# Fitting a nanobody to the helices of a TetR-type protein

Let's begin with a histidine. It sits on a helix of our target, an HTH TetR-type domain-containing protein, with an acidic residue about a turn away on either side. Our binder is a 113-residue nanobody. Every structure and outcome we discuss is a computed prediction, and none has been measured.

Target sequence: MPSSTRRARERARTRDRIVEVALHVLETEGAAALTIRRIAAEVEYTAPVVYQHFANKDALVLELIAHGYDLMLAQARRIADEEPDVDRRVLRVAREYVRFAGEHPSLYQAMNDSAVDADARRRAAQPTVDLLLELLTTWSDAHGVVLADHADACEIVWGTLYGIASLGHFDTIGGQRAQRLAEQALGAILLGWRGQGGG

Starting nanobody: EVQLVESGGGVVQPGGSLRLSCVASRITGSIRAMAWYRQTPGNQRDWLATIIRYSTTTYADSVKGRFTVSRDNAKNTVYLQMNSLRPEDTALYYCRDETGNYWGQGTLVTVSS

In silico complex, binder last:
Amino acid sequence: MPSSTRRARERARTRDRIVEVALHVLETEGAAALTIRRIAAEVEYTAPVVYQHFANKDALVLELIAHGYDLMLAQARRIADEEPDVDRRVLRVAREYVRFAGEHPSLYQAMNDSAVDADARRRAAQPTVDLLLELLTTWSDAHGVVLADHADACEIVWGTLYGIASLGHFDTIGGQRAQRLAEQALGAILLGWRGQGGG
Amino acid sequence: EVQLVESGGGVVQPGGSLRLSCVASRITGSIRAMAWYRQTPGNQRDWLATIIRYSTTTYADSVKGRFTVSRDNAKNTVYLQMNSLRPEDTALYYCRDETGNYWGQGTLVTVSS
């Protein structure tokens, strides 16, 4: 009964199931448990079948990293579409970054501490970075603020959020508190940029 | 560069069902996060549902339980199954590639007796 279209669909379903299982193993058991043999056992296929879809573990981990950025991006886009206030928009995205890190700790760690090829990780992150740059540019335009370097501003915001999210991730501070502090920190940065009279 | 084409809109009676399709073409990479929105005249676009890569789905409260988003990665197609349709569901329905920030042209759904 298989046609070429049916076989292509079945291969796509198998690939999707492998990624779904890998994500589940990562989130419930951590990165150390994520091996091709562990995944093959869980999907009830052989390791060669998994290798037909992913050349190595790093290729599979890269898919999980891309999934994490897709989750973050979808939430940030919903906020950007729903929140008309340019200040509130940026602050809500900041809280969402930290919330994500607390909700998906193993995925967050893989996105930031993986041995996967750095260029591939940057490409996976690029749509999220582009949205952050767009949000900051819209904010700066709305307030007549001239940022010396918009890319540096984006890196400052990202580094600030990463630091606070990591404090929550390592349970140095509570996750709810980390979200509030991220909003407070970004609010202070935005206020400071406006106060410099950059424009 | 990505082109999105919605189809499947039409006229349906209250309580009826429709299935919308969004076909992606001119893809230079994988389409990862896809969403459905709708718009009535004079209003902004309302988010309805998002599907991320495989089967991670989220829904707006207004359509939860009535609408289902799904995808067929082999066809580069995302679907919106709409059941128990109401007159207030009358709108122009758009799909969006949220990863690349591309929109389709929309397909009209009219729910009326």
């Amino acid at each position: 009964m298989p046609s070429s279209t049916r076989r292509a669909r079945e291969r796509a379903r198998t690939r999707d199931r492998i990624v779904e299982v890998a994500l589940h193993v990562l989130e419930t058991e951590g990165a150390a448990a994520l091996t091709i043999r562990r995944i093959a056992a869980e999907v009830e296929y052989t390791a060669p079948v998994v290798y037909q879809h992913f050349a190595n573990k790093d290729a599979l981990v890269l898919e999980l990293i891309a999934h994490g950025y897709d989750l973050m991006l979808a939430q940030a886009r919903r906020i950007a579409d729903e929140e008309p206030d340019v200040d509130r928009r940026v602050l809500r995205v900041a809280r969402e970054y930290v919330r994500f890190a607390g909700e998906h700790p193993s995925l967050y760690q893989a996105m930031n501490d993986s041995a996967v090829d750095a260029d591939a990780r940057r490409r996976a992150a690029q749509p999220t970075v582009d949205l952050l740059l767009e949000l900051l540019t819209t904010w700066s335009d709305a307030h007549g603020v001239v940022l010396a370097d918009h890319a540096d501003a984006c890196e400052i915001v990202w580094g600030t959020l990463y630091g606070i999210a990591s404090l929550g991730h390592f349970d140095t501070i509570g996750g709810q508190r980390a979200q509030r502090l991220a909003e407070q920190a970004l609010g202070a940065i935005l206020l400071g940029w406006r106060g410099q009279g950059g424009g | 560069e990505v082109q999105l084409v919605e189809s499947g809109g039409g006229v349906v009676q209250p309580g009826g069902s429709l299935r919308l399709s969004c076909v992606a073409s001119r893809i230079t990479g994988s389409i990862r996060a896809m969403a459905w929105y709708r718009q009535t005249p004079g209003n902004q676009r309302d988010w309805l549902a998002t599907i991320i890569r495989y089967s991670t789905t989220t829904y707006a409260d207004s359509v939860k339980g009535r609408f289902t988003v799904s995808r067929d990665n082999a066809k580069n197609t995302v679907y919106l199954q709409m059941n128990s349709l109401r007159p207030e569901d009358t709108a122009l329905y758009y799909c969006r590639d949220e990863t690349g920030n591309y929109w389709g042209q929309g397909t009209l759904v009219t729910v009326s007796s």

Numbering is sequential along each chain, without an antibody scheme. Our histidine is target H67, and the nanobody's CDR2 loop lies over it. Each step modifies the working design, meaning the best so far, and is compared with it.

## 1. R32->K, Y54->D, R96->P

We change one residue in each CDR, and the predicted effect is strongly negative. Beforehand, binder R32 pairs with target D70, Y54 hydrogen-bonds to target E63, and R96 pairs with target D81. Afterwards, the model cannot place the nanobody reliably. Aspartate among acids is plausibly repelled, and proline cannot form a salt bridge, but we cannot apportion the blame.

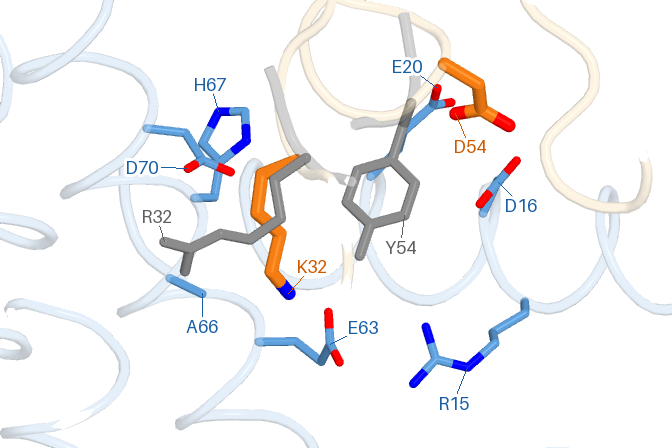
R32->K and Y54->D are laid onto the earlier pose near target D16, E63 and D70, with old side chains gray, new ones orange and target residues blue. Here and below, any dashes link polar atoms that lie close in one sampled model; a bond that most other predictions lack is treated as absent in the text.

## 2. Y54->F, S55->N, T99->E

This variant badly underperforms in silico. In the working design, CDR2's S55 hydrogen-bonds to target E20, and CDR3's T99 rests on target L73 and P127. The substitutions remove Y54's hydroxyl and bring charge to that nonpolar patch. Either could hurt, but there is no dependable pose to inspect.

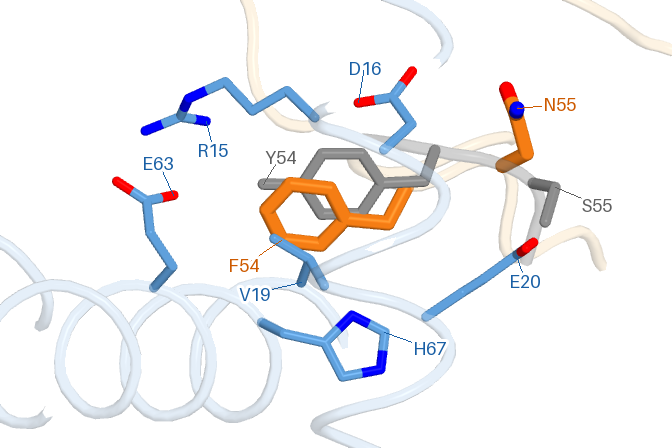
Y54->F and S55->N appear near target D16, V19, E20 and E63.

## 3. R53->K, Y54->F, R96->K

These conservative substitutions leave the nanobody less likely to bind, by the model. The pose shifts. In CDR2, K53 pairs with target D16, where arginine bridged E63 and D70. F54 still touches target D16 and V19 but cannot hydrogen-bond to E63. In CDR3, K96 loses target D81 yet stays near the like charge of R77. Preserving charge and rings is apparently not enough.

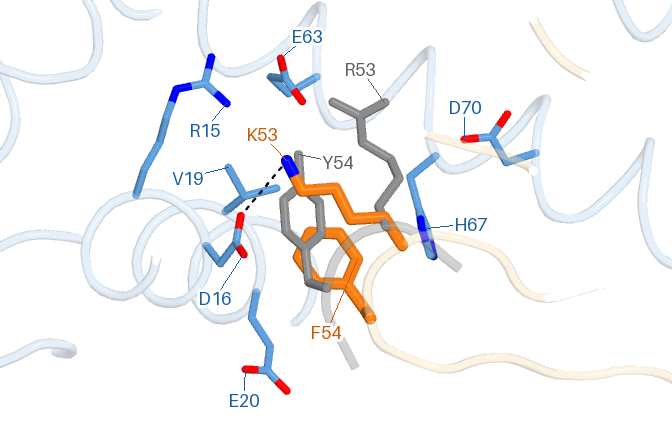
Y54->F and R53->K are shown with target D16, E63, H67 and D70.

## 4. S55->H, T99->Y, N101->T

Here the predicted effect is negative. Binder H55 keeps the hydrogen bond to target E20, and Y99 covers L73 and P127 as threonine did. However, CDR3's T101 gives up asparagine's contact with target R77, and binder R53 lets go of H67 and D70. Those losses may matter, though no substitution is isolated.

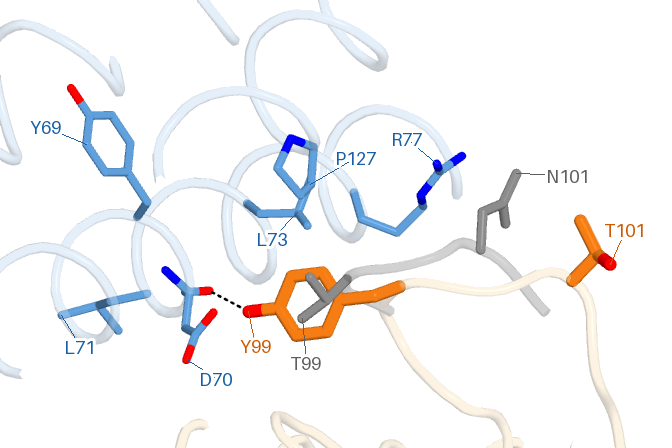
T99->Y and N101->T are drawn with target L73, R77 and P127.

## 5. I52->V, S55->N, T58->D

With these CDR2 substitutions, the nanobody outperforms the working design in silico. V52 retains isoleucine's packing against target H67, D70 and L71, and N55 still hydrogen-bonds to E20. Where threonine only grazed target R78, D58 forms a salt bridge. Meanwhile, target E63 trades binder R53 for R32, and R53 turns to target D16.

The new charge pair at 58 is an appealing explanation, but credit belongs to the group. We carry all three forward.

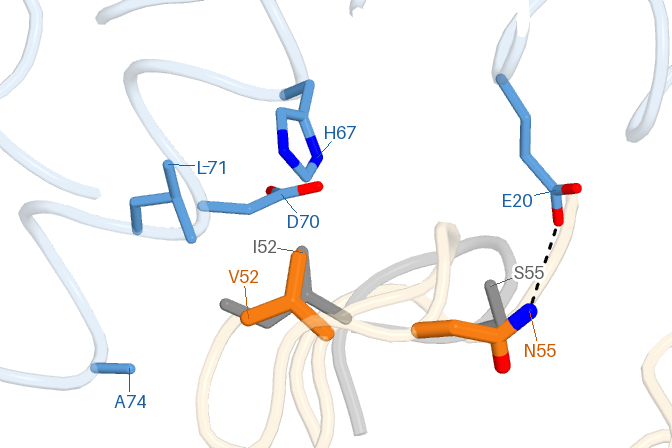
I52->V and S55->N appear beside target E20, H67, D70 and L71.

## 6. T50->R

By the model, this CDR2 variant is much less likely to bind. Threonine hardly reaches target A74. Arginine does pack against it, but brings a positive charge close to target R78, and the hydrogen bond from framework Y37 to target D81 disappears. Repulsion and crowding probably outweigh the added contact.

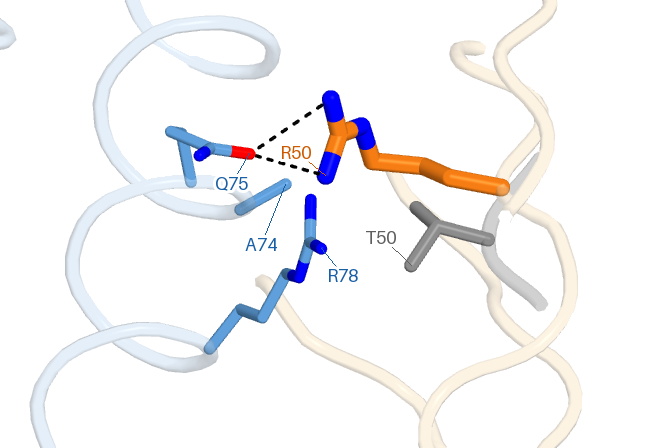
T50->R is shown near target A74, Q75 and R78.

## 7. R32->K

On its own, this CDR1 substitution has a negative predicted effect. Arginine bridges target E63 and D70 and lies against A66. Lysine merely touches D70, with neither salt bridge. The charge is the same, so the likely difference is arginine's longer reach and broad guanidinium group.

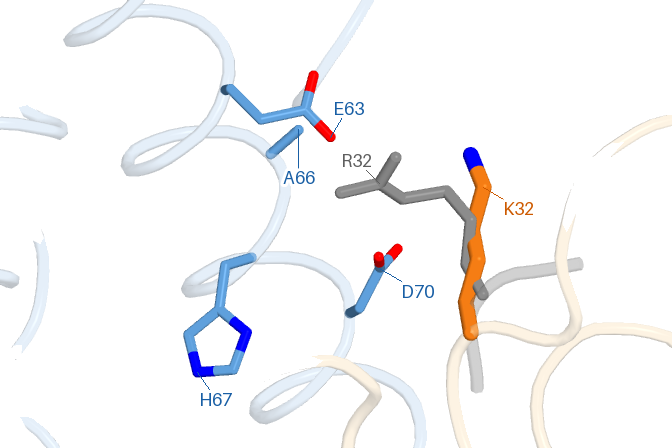
R32->K is drawn with target E63, A66, H67 and D70.

## 8. V52->K, Y54->V, T56->W

In silico, this CDR2 trio underperforms by a wide margin. Before the change, binder V52 and T56 both sit against target L71, while Y54 spreads across D16, V19, E20, L23, E63 and H67. The variant has no convincing pose. Charge and bulk beside the leucine may be unwelcome, and valine probably cannot cover the tyrosine's footprint.

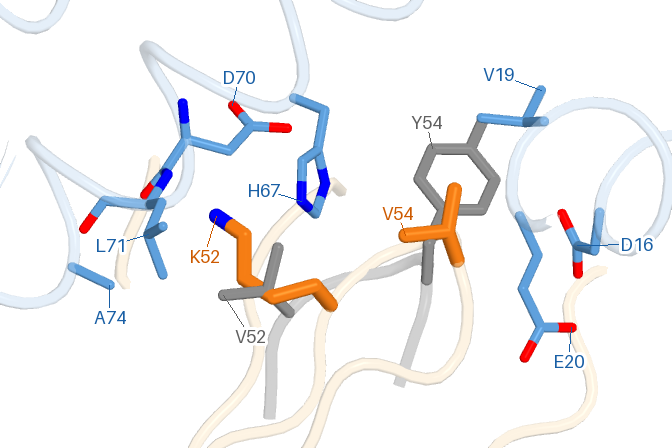
Y54->V and V52->K appear near target V19, H67, D70 and L71.

## 9. D58->H

The predicted effect is sharply negative. This CDR2 aspartate pairs with target R78, whereas histidine only brushes L71 and Q75. Since nothing else is substituted, we can reasonably infer that the acid is valuable in this design, fitting the gain in step 5.

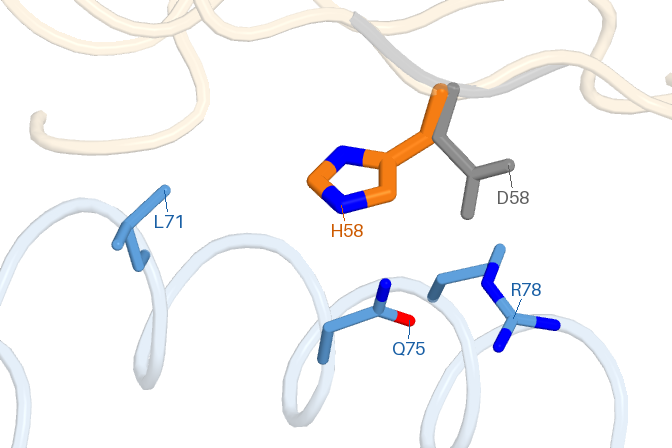
D58->H is shown beside target L71, Q75 and R78.

## 10. R32->E, R53->Q, Y54->V

The model finds this nanobody far less likely to bind, and offers no trustworthy pose. Binder R32 has been pairing with target E63 and D70, and R53 with D16. We reverse one charge, erase the other and remove the neighboring ring, all of which seems ill suited to an acidic surface.

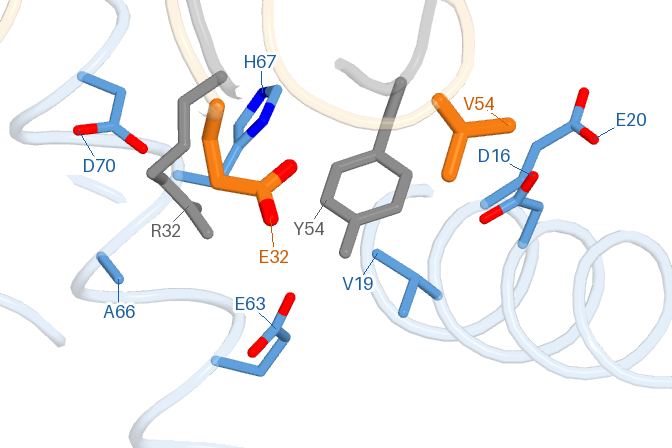
Y54->V and R32->E are drawn with target D16, V19, E63 and D70.

## 11. E98->Y

For this CDR3 substitution, the predicted effect is positive. Glutamate touches target R77 and makes a backbone hydrogen bond to it, but no salt bridge. Tyrosine packs against A74, R77 and R78. Arginines offer flat, stackable surfaces as well as charge, which may explain why a ring suits them.

Elsewhere, framework Q44 gains a hydrogen bond to the backbone of target E82, and binder R53 leaves D16 to take E63 back from R32. Y98 joins the working design.

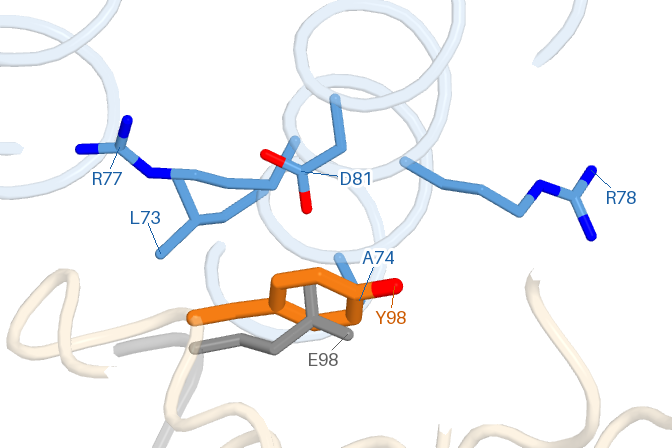
E98->Y appears among target A74, R77, R78 and D81.

## 12. T50->E, T56->N, Y98->E

This combination heavily underperforms in silico, with no reliable placement. It undoes the tyrosine substitution and replaces CDR2's T56, which hydrogen-bonds to target H67 and touches L71. It also puts an acid at binder position 50, near target A74. Both charges have now fared poorly there, perhaps because space is limited, but glutamate's own effect is unknown.

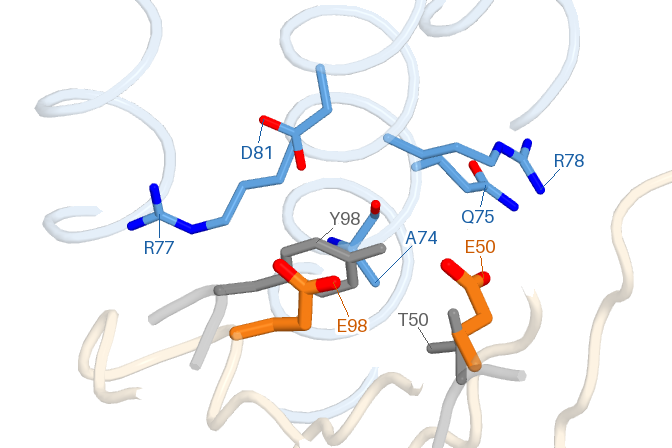
Y98->E and T50->E are shown near target A74, R77 and R78.

## 13. R32->G, R53->I, R96->G

Replacing these arginines, one per CDR, has a large negative predicted effect. Their salt bridges to target D70, E63 and D81, respectively, all vanish. G32 and I53 only skim the surface, and G96 makes no lasting contact. Framework R45 picks up target D81, and D72 pairs with target R13, apparently without compensating.

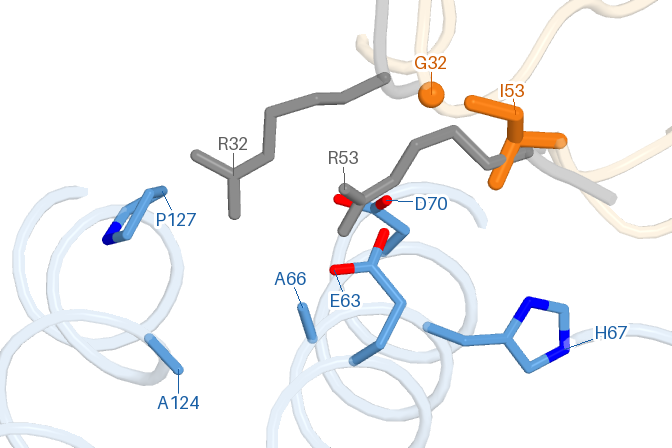
R53->I and R32->G are drawn with target E63, H67 and D70.

## 14. Y54->S, Y98->D, N101->Q

By the model, binding becomes much less likely. In CDR2, serine scarcely reaches target D16, where tyrosine spanned D16, V19, E63 and H67. In CDR3, D98 loses the ring's packing, and Q101 loses asparagine's hydrogen bond to target R77. The combined loss of fitted surface is a likely cause.

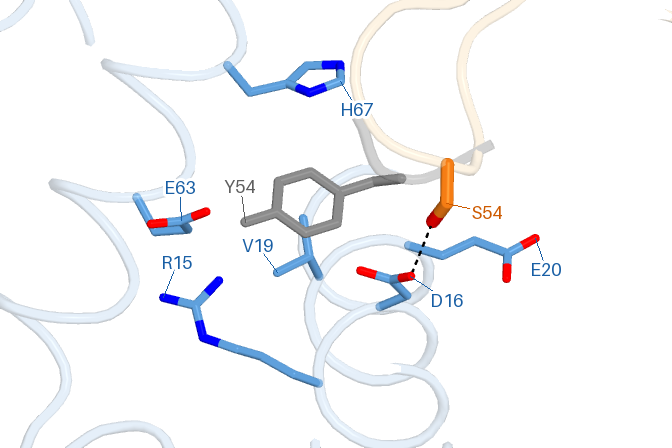
Y54->S appears near target D16, V19, E63 and H67.

## 15. R53->F

The predicted effect is roughly neutral. This CDR2 arginine has a salt bridge to target E63 and a backbone hydrogen bond with H67. Phenylalanine instead packs against V19, E20 and H67, while binder R32 takes over E63. That handover, with the new packing, may offset the loss. The working design keeps R53.

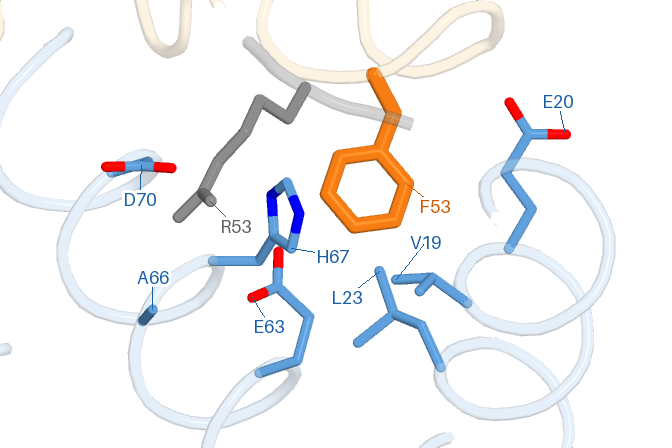
R53->F is shown with target V19, E20, E63 and H67.

## The resulting design

Our best design comes from step 11 and carries I52->V, S55->N, T58->D and E98->Y. It far outperforms the start in silico, with a confidently predicted interface.

Final nanobody: EVQLVESGGGVVQPGGSLRLSCVASRITGSIRAMAWYRQTPGNQRDWLATIVRYNTTDYADSVKGRFTVSRDNAKNTVYLQMNSLRPEDTALYYCRDYTGNYWGQGTLVTVSS

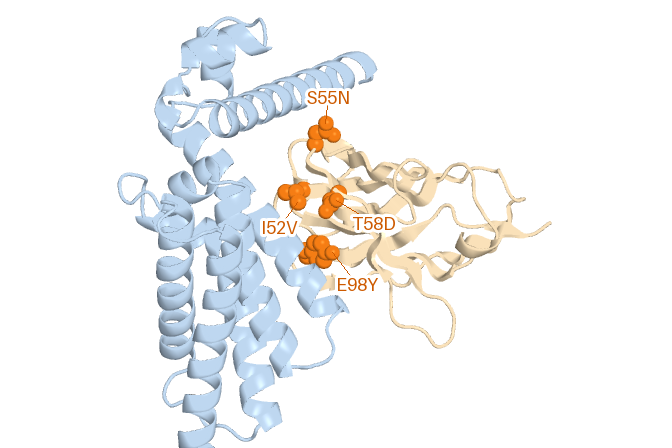
The final complex shows the target in pale blue, the binder in pale orange and the side chains that differ from the start as orange spheres.

## What this target wants

On the acidic side, the predictions favor arginine at binder position 32, facing target D70, and tyrosine at 54, reaching V19, E63 and H67. Every replacement of Y54 fares worse, though always alongside other substitutions. Position 53 accepts arginine or phenylalanine, seemingly provided that an arginine still meets target E63. Compact V52 and T56 cover target L71.

Around target R77 and R78, the model prefers an aromatic ring at binder position 98, and retains N101 as a hydrogen-bonding partner. It favors aspartate over histidine at 58, although that salt bridge is not among the final model's main contacts. Binder R96 and framework Y37 hold target D81, while framework W47 lies against R78.

The predictions argue against arginine at binder position 50, lysine at 32, and stripping away the interface arginines or tyrosines together. They favor matching shape as carefully as charge.